Designing a minibinder against a DUF3887 domain-containing protein

The target is a DUF3887 domain-containing protein from a Chitinophagaceae bacterium.

Target sequence: MKKILFVFLLLSATTLFAQTEQKMGEDFLRSVQEKNFALLKPWLGKNAKTMQEKWNQVVENAHRNGFDVKAVKIKFVTAGEQVPNMPMKTIIAVYEYDGKEWDDLVLMITTGKQPKLVEIPLTSYMFKLDEGRRGKNRID

Starting binder sequence: MSEEKENLKNLYEELKKFFIKILEKMYKEMEEFKKKGGDKEEAKILKEIFFKFFYIAMRILFRFKLFLQQ

Predicted complex (target, then binder):
Amino acid sequence: MKKILFVFLLLSATTLFAQTEQKMGEDFLRSVQEKNFALLKPWLGKNAKTMQEKWNQVVENAHRNGFDVKAVKIKFVTAGEQVPNMPMKTIIAVYEYDGKEWDDLVLMITTGKQPKLVEIPLTSYMFKLDEGRRGKNRID
Amino acid sequence: MSEEKENLKNLYEELKKFFIKILEKMYKEMEEFKKKGGDKEEAKILKEIFFKFFYIAMRILFRFKLFLQQ
Repeated sequence: MKKILFVFLLLSATTLFAQTEQKMGEDFLRSVQEKNFALLKPWLGKNAKTMQEKWNQVVENAHRNGFDVKAVKIKFVTAGEQVPNMPMKTIIAVYEYDGKEWDDLVLMITTGKQPKLVEIPLTSYMFKLDEGRRGKNRID
Repeated sequence: MSEEKENLKNLYEELKKFFIKILEKMYKEMEEFKKKGGDKEEAKILKEIFFKFFYIAMRILFRFKLFLQQ
């Protein structure tokens, strides 16, 4: 009985951890789609002002003419390769657009029970599909 | 498993080790610069370079791993 309960708790913790990273990716995408920085509040630490400045640039680019950011969907979120002896790690959110194109966004987060955003790279290509990236990351 | 596929997996592992080694060194140097009271604008530039490389390295490894799974 106790061994079965321990295994169930371990599996549940693993599942919850994966759900946390998934939710962070979903909250980030939704915040951009809705132009609502407050949706990122659970994931913000002491660098919220700097983070908002970078987030503003992503939002501006994502809402450009000819791109429907509200049609973007997350396929999955996965962990980047582990770098030892650092207080941060990466997650990789894989997005698709129109069912045929995909891109990825690497988010840098703290290594803790409650991860926080550390950095949004200004070189994110998710929202620059018009810069010759369209068609290169096809699913078919 | 073909020899070509195994060679590519070995290349992936070597590339990963190389990127991780560089990232650890860059982070350590960045932290030491701040601890020694280094110039704030230079520290900001170092941090931006570090984050860009970290992003690029992880994205390369991810796409390489996807390629290996084909």

All structures and binding changes here come from a model's predictions, not from measurements.

What do Ile20Asp and Phe54Tyr do to the starting binder, the first parent? Predicted binding is essentially unchanged, so the parent stays. In the binder's first helix, Asp20 keeps isoleucine's contact with target Val83 and adds Pro84. In the second helix, Tyr54 lies against the same target residues as phenylalanine: Val83, Met86, Met88, Thr90 and Met108. This largely nonpolar patch seems to have room for a hydroxyl.

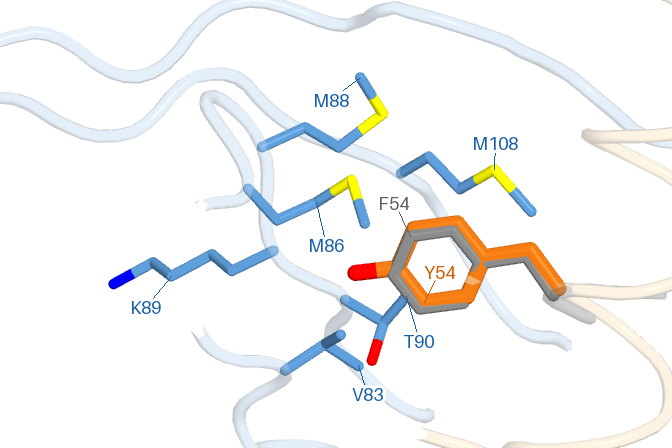
Phe54Tyr near target Met86, Met88 and Met108, with the old side chain gray, the new one orange and target residues blue. In every panel, a dashed line is a polar contact in that particular model; a bond that most other predictions lack is treated as absent in the text.

How does the binder fare with Ile20Tyr and Arg59Leu? It comes out behind in the prediction. Tyr20 gains a hydrogen bond to target Glu81, but Leu59 cannot make arginine's salt bridges to target Asp103 and Asp104, and binder Arg63 loses its own to Asp103. Weaker charge pairing may contribute, though the tyrosine could also be responsible.

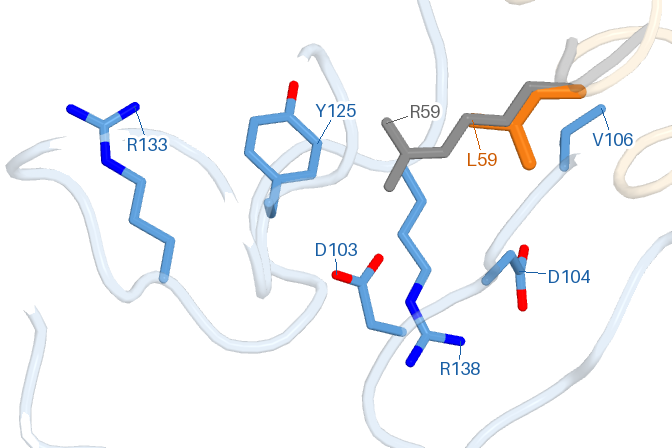
Arg59Leu beside target Asp103, Asp104, Val106 and Tyr125.

What follows from Leu23Met and Phe62Tyr? The variant is a poorer predicted binder. Met23 touches target Val83 as leucine does. Tyr62 stays against target Phe76, Thr78, Ile92 and Val94 but loses contact with Asp104. A hydroxyl may suit this mostly hydrophobic strand surface poorly, although the small contact changes do not settle the cause.

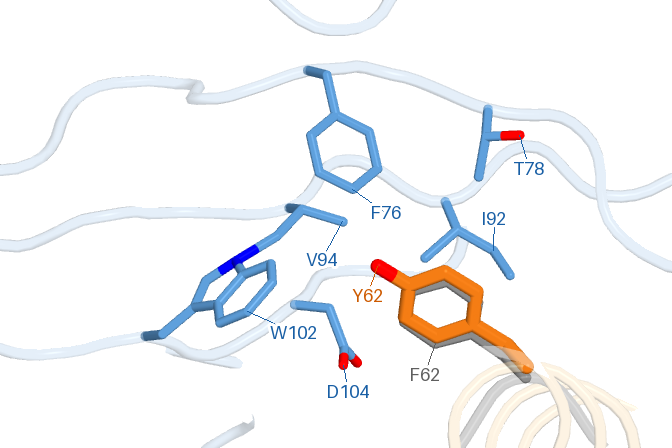
Phe62Tyr with target Phe76, Thr78, Ile92 and Val94.

What happens with Met58Arg, Phe62Met and Arg63Asp together? Predicted binding is greatly reduced, and the model cannot place the binder reliably. In the parent, Met58 rests on target Gly80, Glu81 and Thr90, while Arg63 pairs with target Asp103 and Asp104. The edits put a charge into a packed site, remove an aromatic ring and set an acid beside acids, any of which could hurt.

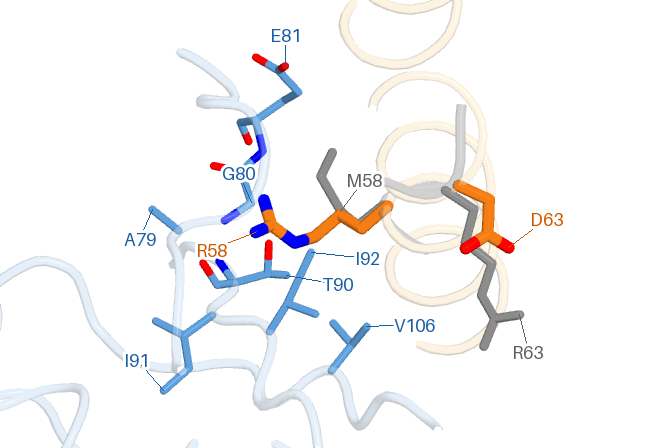
Met58Arg and Arg63Asp laid onto the parent's pose, with target Glu81, Thr90 and Val106 drawn.

Do Glu24Met and Tyr27Phe change the picture? The variant comes out level in the prediction and is not kept. Met24 settles against target Pro84, in a loop that glutamate only grazes. Phe27 preserves the contacts with target Met86 and Pro87, suggesting that the ring matters more there than the hydroxyl.

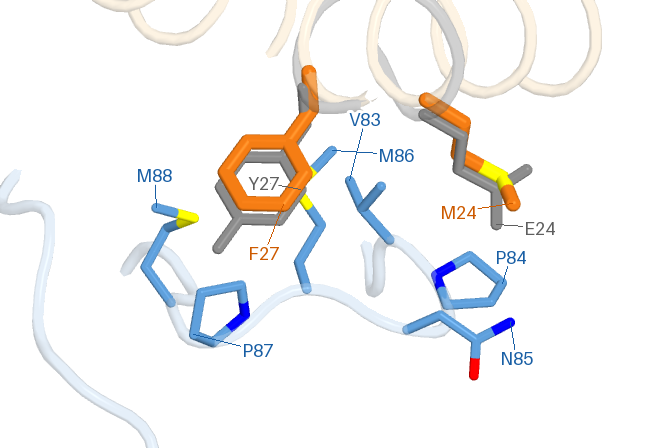
Tyr27Phe and Glu24Met along the target loop from Val83 to Met88.

What is the effect of Glu24Gln and Lys47Arg? The pair is predicted to stabilize the complex, and the variant becomes the parent. Gln24 lies against target Val83 and hydrogen bonds to the backbone of Pro84. Its amide can donate a hydrogen bond to a carbonyl, which charged glutamate cannot. Arg47 brushes target Asn47 and Val118, whereas lysine has no lasting contact. The new bond is a plausible reason, but neither edit is tested alone.

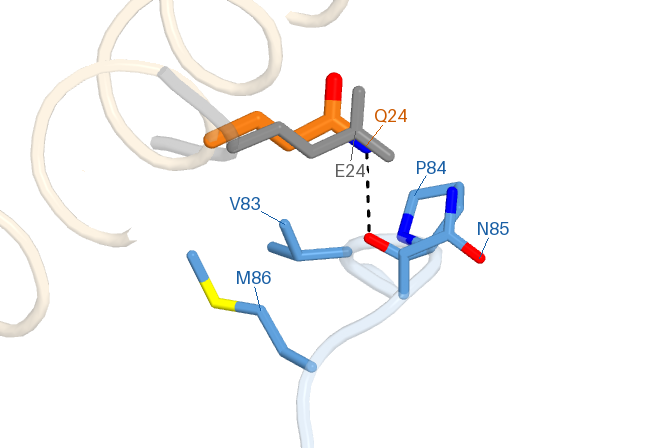
Glu24Gln next to target Val83, Pro84, Asn85 and Met86.

How do Lys16Gly and Leu61Asn compare with this parent? Predicted binding is reduced. Both positions face target Glu81. Gly16 gives up lysine's packing and salt bridge, Asn61 trades packing for a hydrogen bond, and binder Tyr12 loses its bond to the same glutamate. Thinner coverage of Glu81 may explain the result, and glycine also tends to weaken a helix.

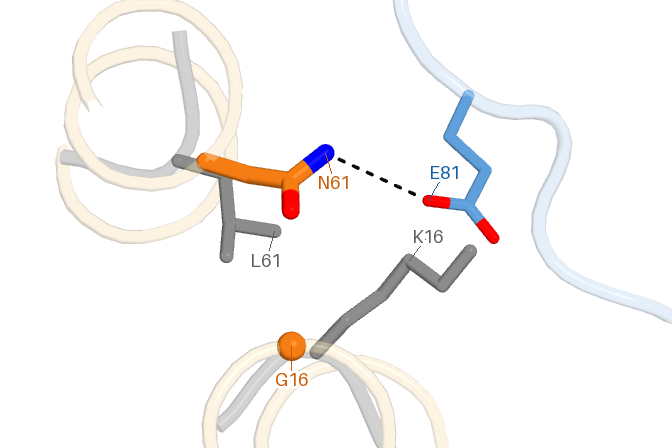
Leu61Asn and Lys16Gly around target Glu81.

Where do Glu48Arg and Leu61Lys leave the design? It falls far behind in the prediction, with no dependable bound arrangement. The parent's Glu48 forms a salt bridge with target Lys54, so arginine probably replaces attraction with repulsion. Lys61 might in principle pair with target Glu81, but it also removes the leucine that packs there.

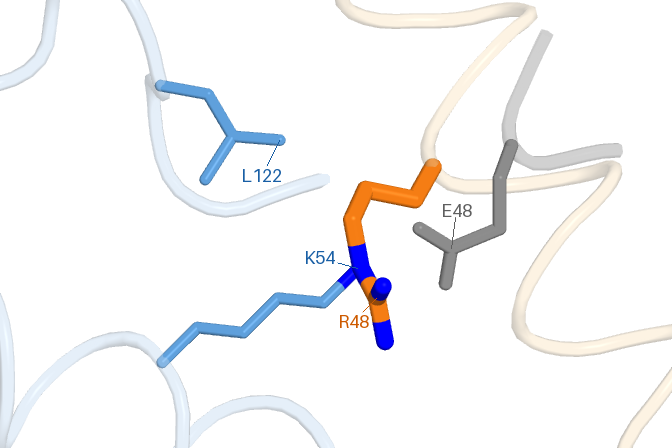
Glu48Arg with target Lys54 and Leu122.

What about Phe51Asp with Met58Lys? They are predicted to destabilize the complex severely, leaving the binder's position uncertain. In the parent, Phe51 covers target Met108, Val118 and Glu119, and Met58 lies on target Glu81 and Thr90. Both nonpolar side chains become charged and thus costly to shield from water, and Asp51 may also repel Glu119.

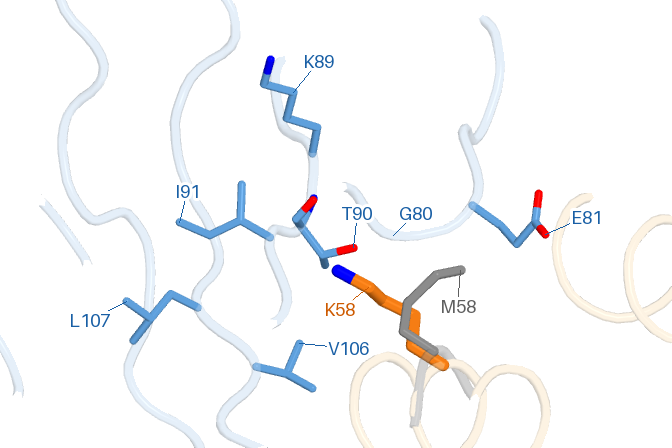
Met58Lys laid onto the parent's pose, near target Glu81, Thr90 and Val106.

How does the complex respond to Lys16Tyr and Arg59Phe? Its predicted binding is reduced. Tyr16 still touches target Glu81 and adds a hydrogen bond to the Gln82 backbone, while Phe59 still touches target Asp104. However, the salt bridges at both positions vanish, as does the one from binder Arg63 to target Asp103. The rings apparently do not make up for these changes.

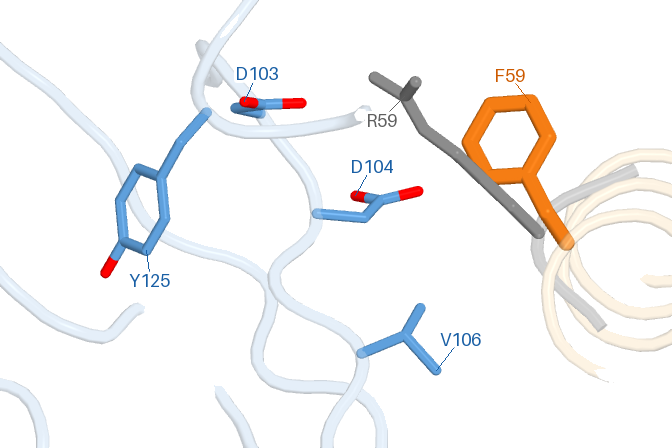
Arg59Phe among target Asp103, Asp104, Val106 and Tyr125.

What comes of Lys52Asn with Phe54Tyr? The variant is a better predicted binder and takes over as parent. Asn52 gives up lysine's packing on target Leu122 and only skims Pro121. Tyr54 keeps target Val83, Met88, Thr90 and Met108 but leaves Met86. Nearby, binder Tyr55 gains a hydrogen bond to the backbone of target Asp104. The edited residues' contacts do not explain the gain, and since Phe54Tyr appears in an earlier neutral pair, it cannot simply take the credit.

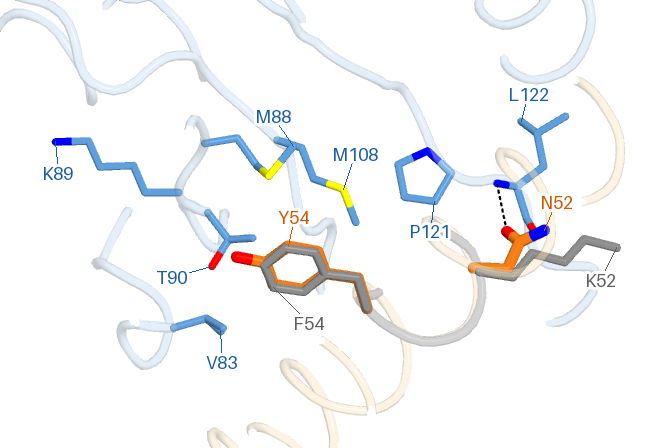
Phe54Tyr and Lys52Asn with target Met88, Met108, Pro121 and Leu122.

What do Asn52Gln and Met58Lys bring? Predicted binding drops sharply. Position 52 stays marginal, now grazing target Thr123. Lys58 keeps target Thr90 and Val106 and hydrogen bonds to the Glu81 backbone, but loses methionine's packing on Gly80 and Glu81. Binder Tyr12 and Leu61 also lose contact with that glutamate. A partly buried charge that disturbs its neighbors is the likelier cause.

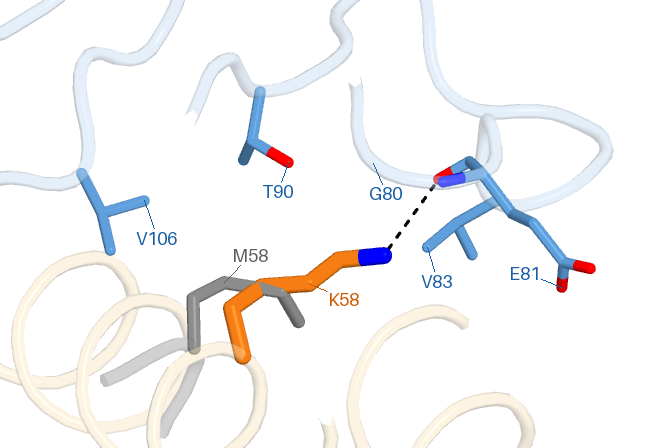
Met58Lys near target Gly80, Glu81, Thr90 and Val106.

And if Met58Lys is paired with Phe62Tyr? The variant is a much poorer predicted binder, and the model finds no convincing placement. The edits add a charge and a hydroxyl one helical turn apart, where the parent packs against target Thr90, Ile92 and Val106. Every variant so far with a positive residue at 58 shows a large predicted loss, whatever accompanies it, which points toward that charge.

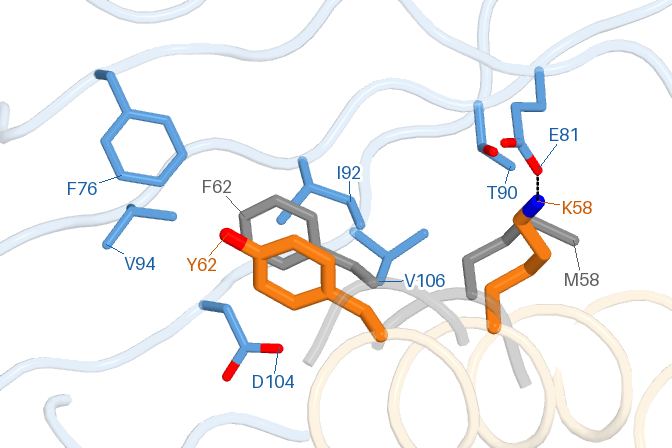
Phe62Tyr and Met58Lys with target Phe76, Thr90, Ile92 and Val106.

How do Glu48Trp, Asn52Ile and Tyr54Ile perform? Together they are predicted to destabilize the complex. Trp48 loses the salt bridge to target Lys54 and finds no regular partner, while Ile52 hardly reaches target Leu122. Ile54 retains target Thr90 and Met108 but not Val83 or Met88, suggesting that a short, branched side chain cannot span the patch as a ring does.

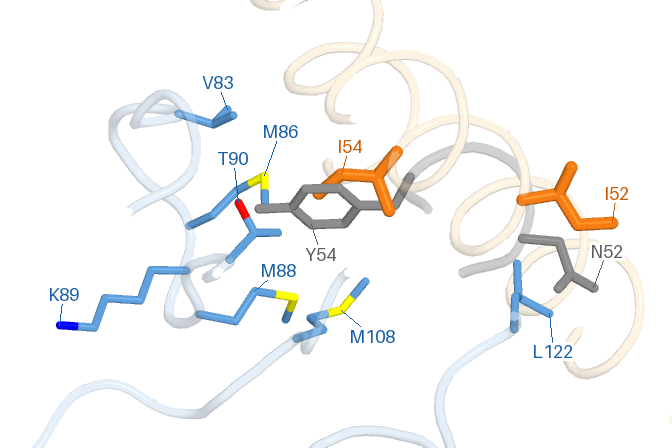
Tyr54Ile and Asn52Ile with target Val83, Met88, Met108 and Leu122.

What is the result of Tyr55Ala and Met58Ala? Predicted binding is about the same, and the parent stays. Ala55 keeps target Val106 and Pro121 but loses Leu105, Thr123 and the hydrogen bond to the Asp104 backbone. Ala58 retains only target Thr90. Bulk appears dispensable here, so the earlier trouble at 58 probably reflects the long, charged replacements more than the absence of methionine.

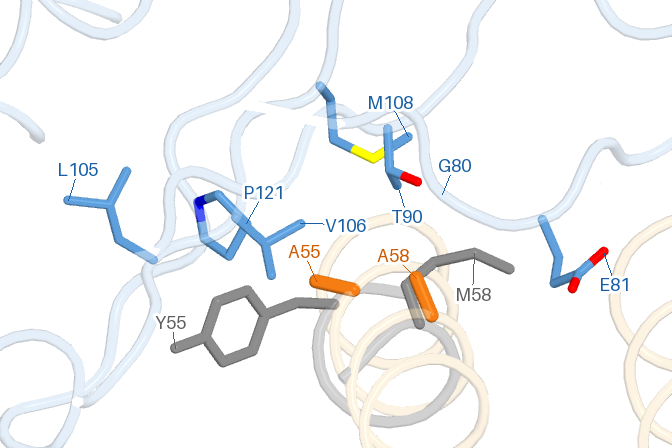
Tyr55Ala and Met58Ala with target Thr90, Val106 and Pro121.

Does the prediction shift with Phe51His and Arg59Leu? It shows no clear change in binding, and neither edit is kept. His51 holds target Met108 and Glu119 but loses Val118. Leu59 gives up the salt bridge to target Asp103 while packing on Asp104 and Val106, and binder Tyr54 gains a hydrogen bond to the backbone of target Met88. The charge at 59 is therefore not essential in every setting.

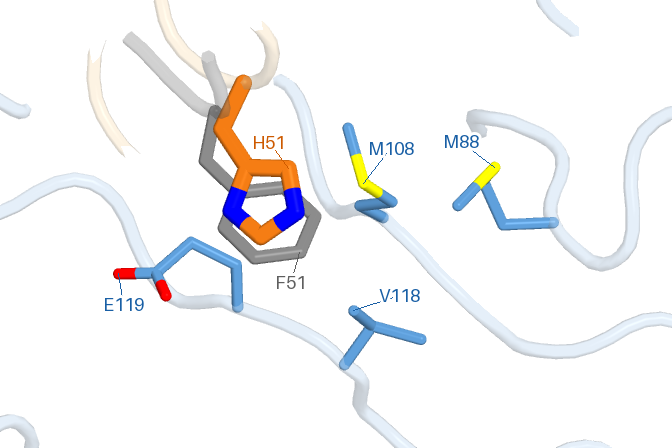
Phe51His beside target Met88, Met108, Val118 and Glu119.

What do Tyr12Trp, Ile20Asp and Tyr55Ala do in combination? Predicted binding is improved, and this variant becomes the parent. Trp12 packs on target Glu81 in place of tyrosine's hydrogen bond, and binder Lys16 swaps its salt bridge there for a bond to the backbone of target Gln82. Asp20 keeps target Val83 and Pro84, while Ala55 again touches just Val106 and Pro121. The broad tryptophan ring may help, as the other edits each appear in neutral pairs, but no trial isolates it.

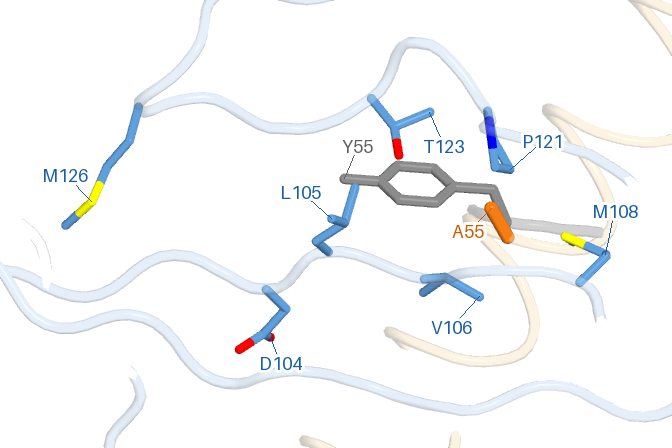
Tyr55Ala with target Asp104, Val106, Pro121 and Thr123.

How does the design take Gln24Asn, Tyr27Glu and Arg59Ala? It comes out far behind in the prediction, and its docking becomes uncertain. The shorter Asn24 may not reach the backbone of target Pro84. Glu27 puts a charge where a ring covers target Met86, Pro87 and Met88. Ala59 is too small to replace arginine's packing and cannot pair with target Asp103 and Asp104. These possible losses cannot be separated.

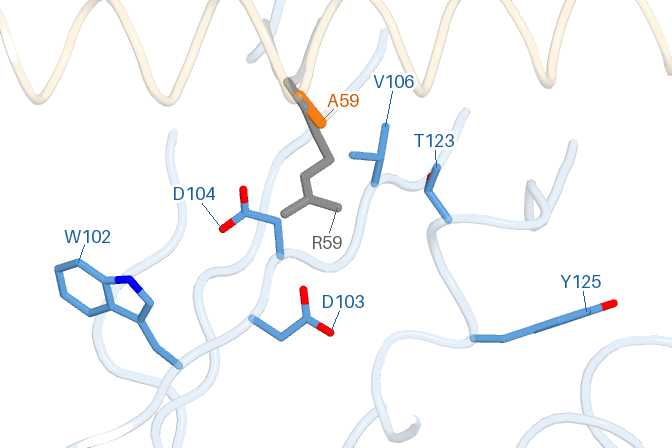
Arg59Ala near target Asp103, Asp104, Thr123 and Tyr125.

What happens with Tyr54Phe and Ala55Gly? The variant is a poorer predicted binder, so the parent stays. Phe54 touches the same target residues as tyrosine, whereas Gly55 loses alanine's packing on target Val106 and Pro121, and binder Arg59 loses its salt bridge to target Asp103. The missing methyl group and glycine's flexibility are likely causes, though the lost hydroxyl may count too.

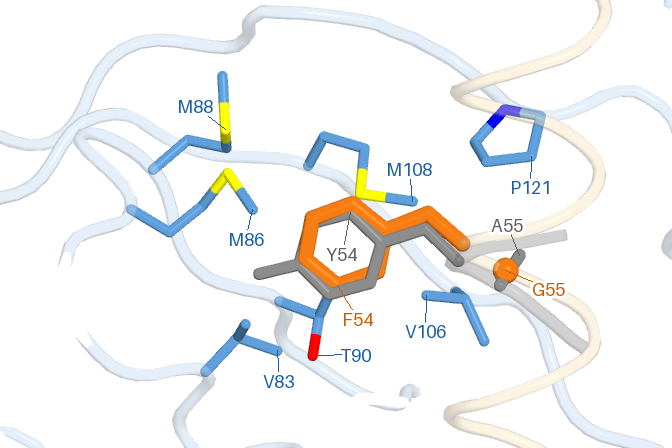
Tyr54Phe and Ala55Gly with target Met88, Val106, Met108 and Pro121.

The best design overall carries Tyr12Trp, Ile20Asp, Glu24Gln, Lys47Arg, Lys52Asn, Phe54Tyr and Tyr55Ala. It is a far better predicted binder than the start, and its interface is modelled with confidence.

Final binder sequence: MSEEKENLKNLWEELKKFFDKILQKMYKEMEEFKKKGGDKEEAKILREIFFNFYAIAMRILFRFKLFLQQ

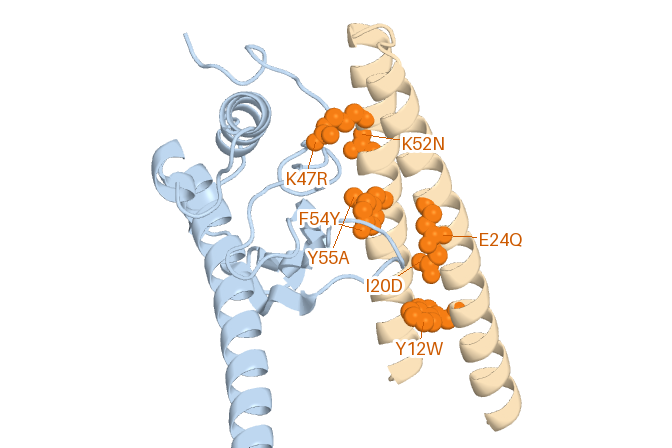
The whole final complex, with the target pale blue, the binder pale orange and side chains that differ from the start as orange spheres.

The predictions favor a binder whose second helix lays nonpolar side chains across the target's strands and adjoining loops. That means rings at binder positions 51 and 54 around target Met88 and Met108, and phenylalanine at 62 against target Phe76, Ile92 and Val94. Alanine suffices at 55, and either methionine or alanine fits at 58. Along the target loop from Glu81 to Met88, the favored binder has Trp12, Lys16 and Leu61 at the glutamate, Gln24 bonding to the backbone, and an aromatic residue at 27.

Around this core, the predictions favor complementary charges: binder Glu48 opposite target Lys54, Arg47 near target Glu119, and Arg59 and Arg63 by target Asp103 and Asp104, although leucine at 59 is tolerated in one combination. They weigh most consistently against a positive charge at 58. They also disfavor variants with acids at 27, 51 or 63, glycine at 16 or 55, tyrosine at 62, or replacements for Glu48 or Leu61, though all of these are seen only alongside other edits.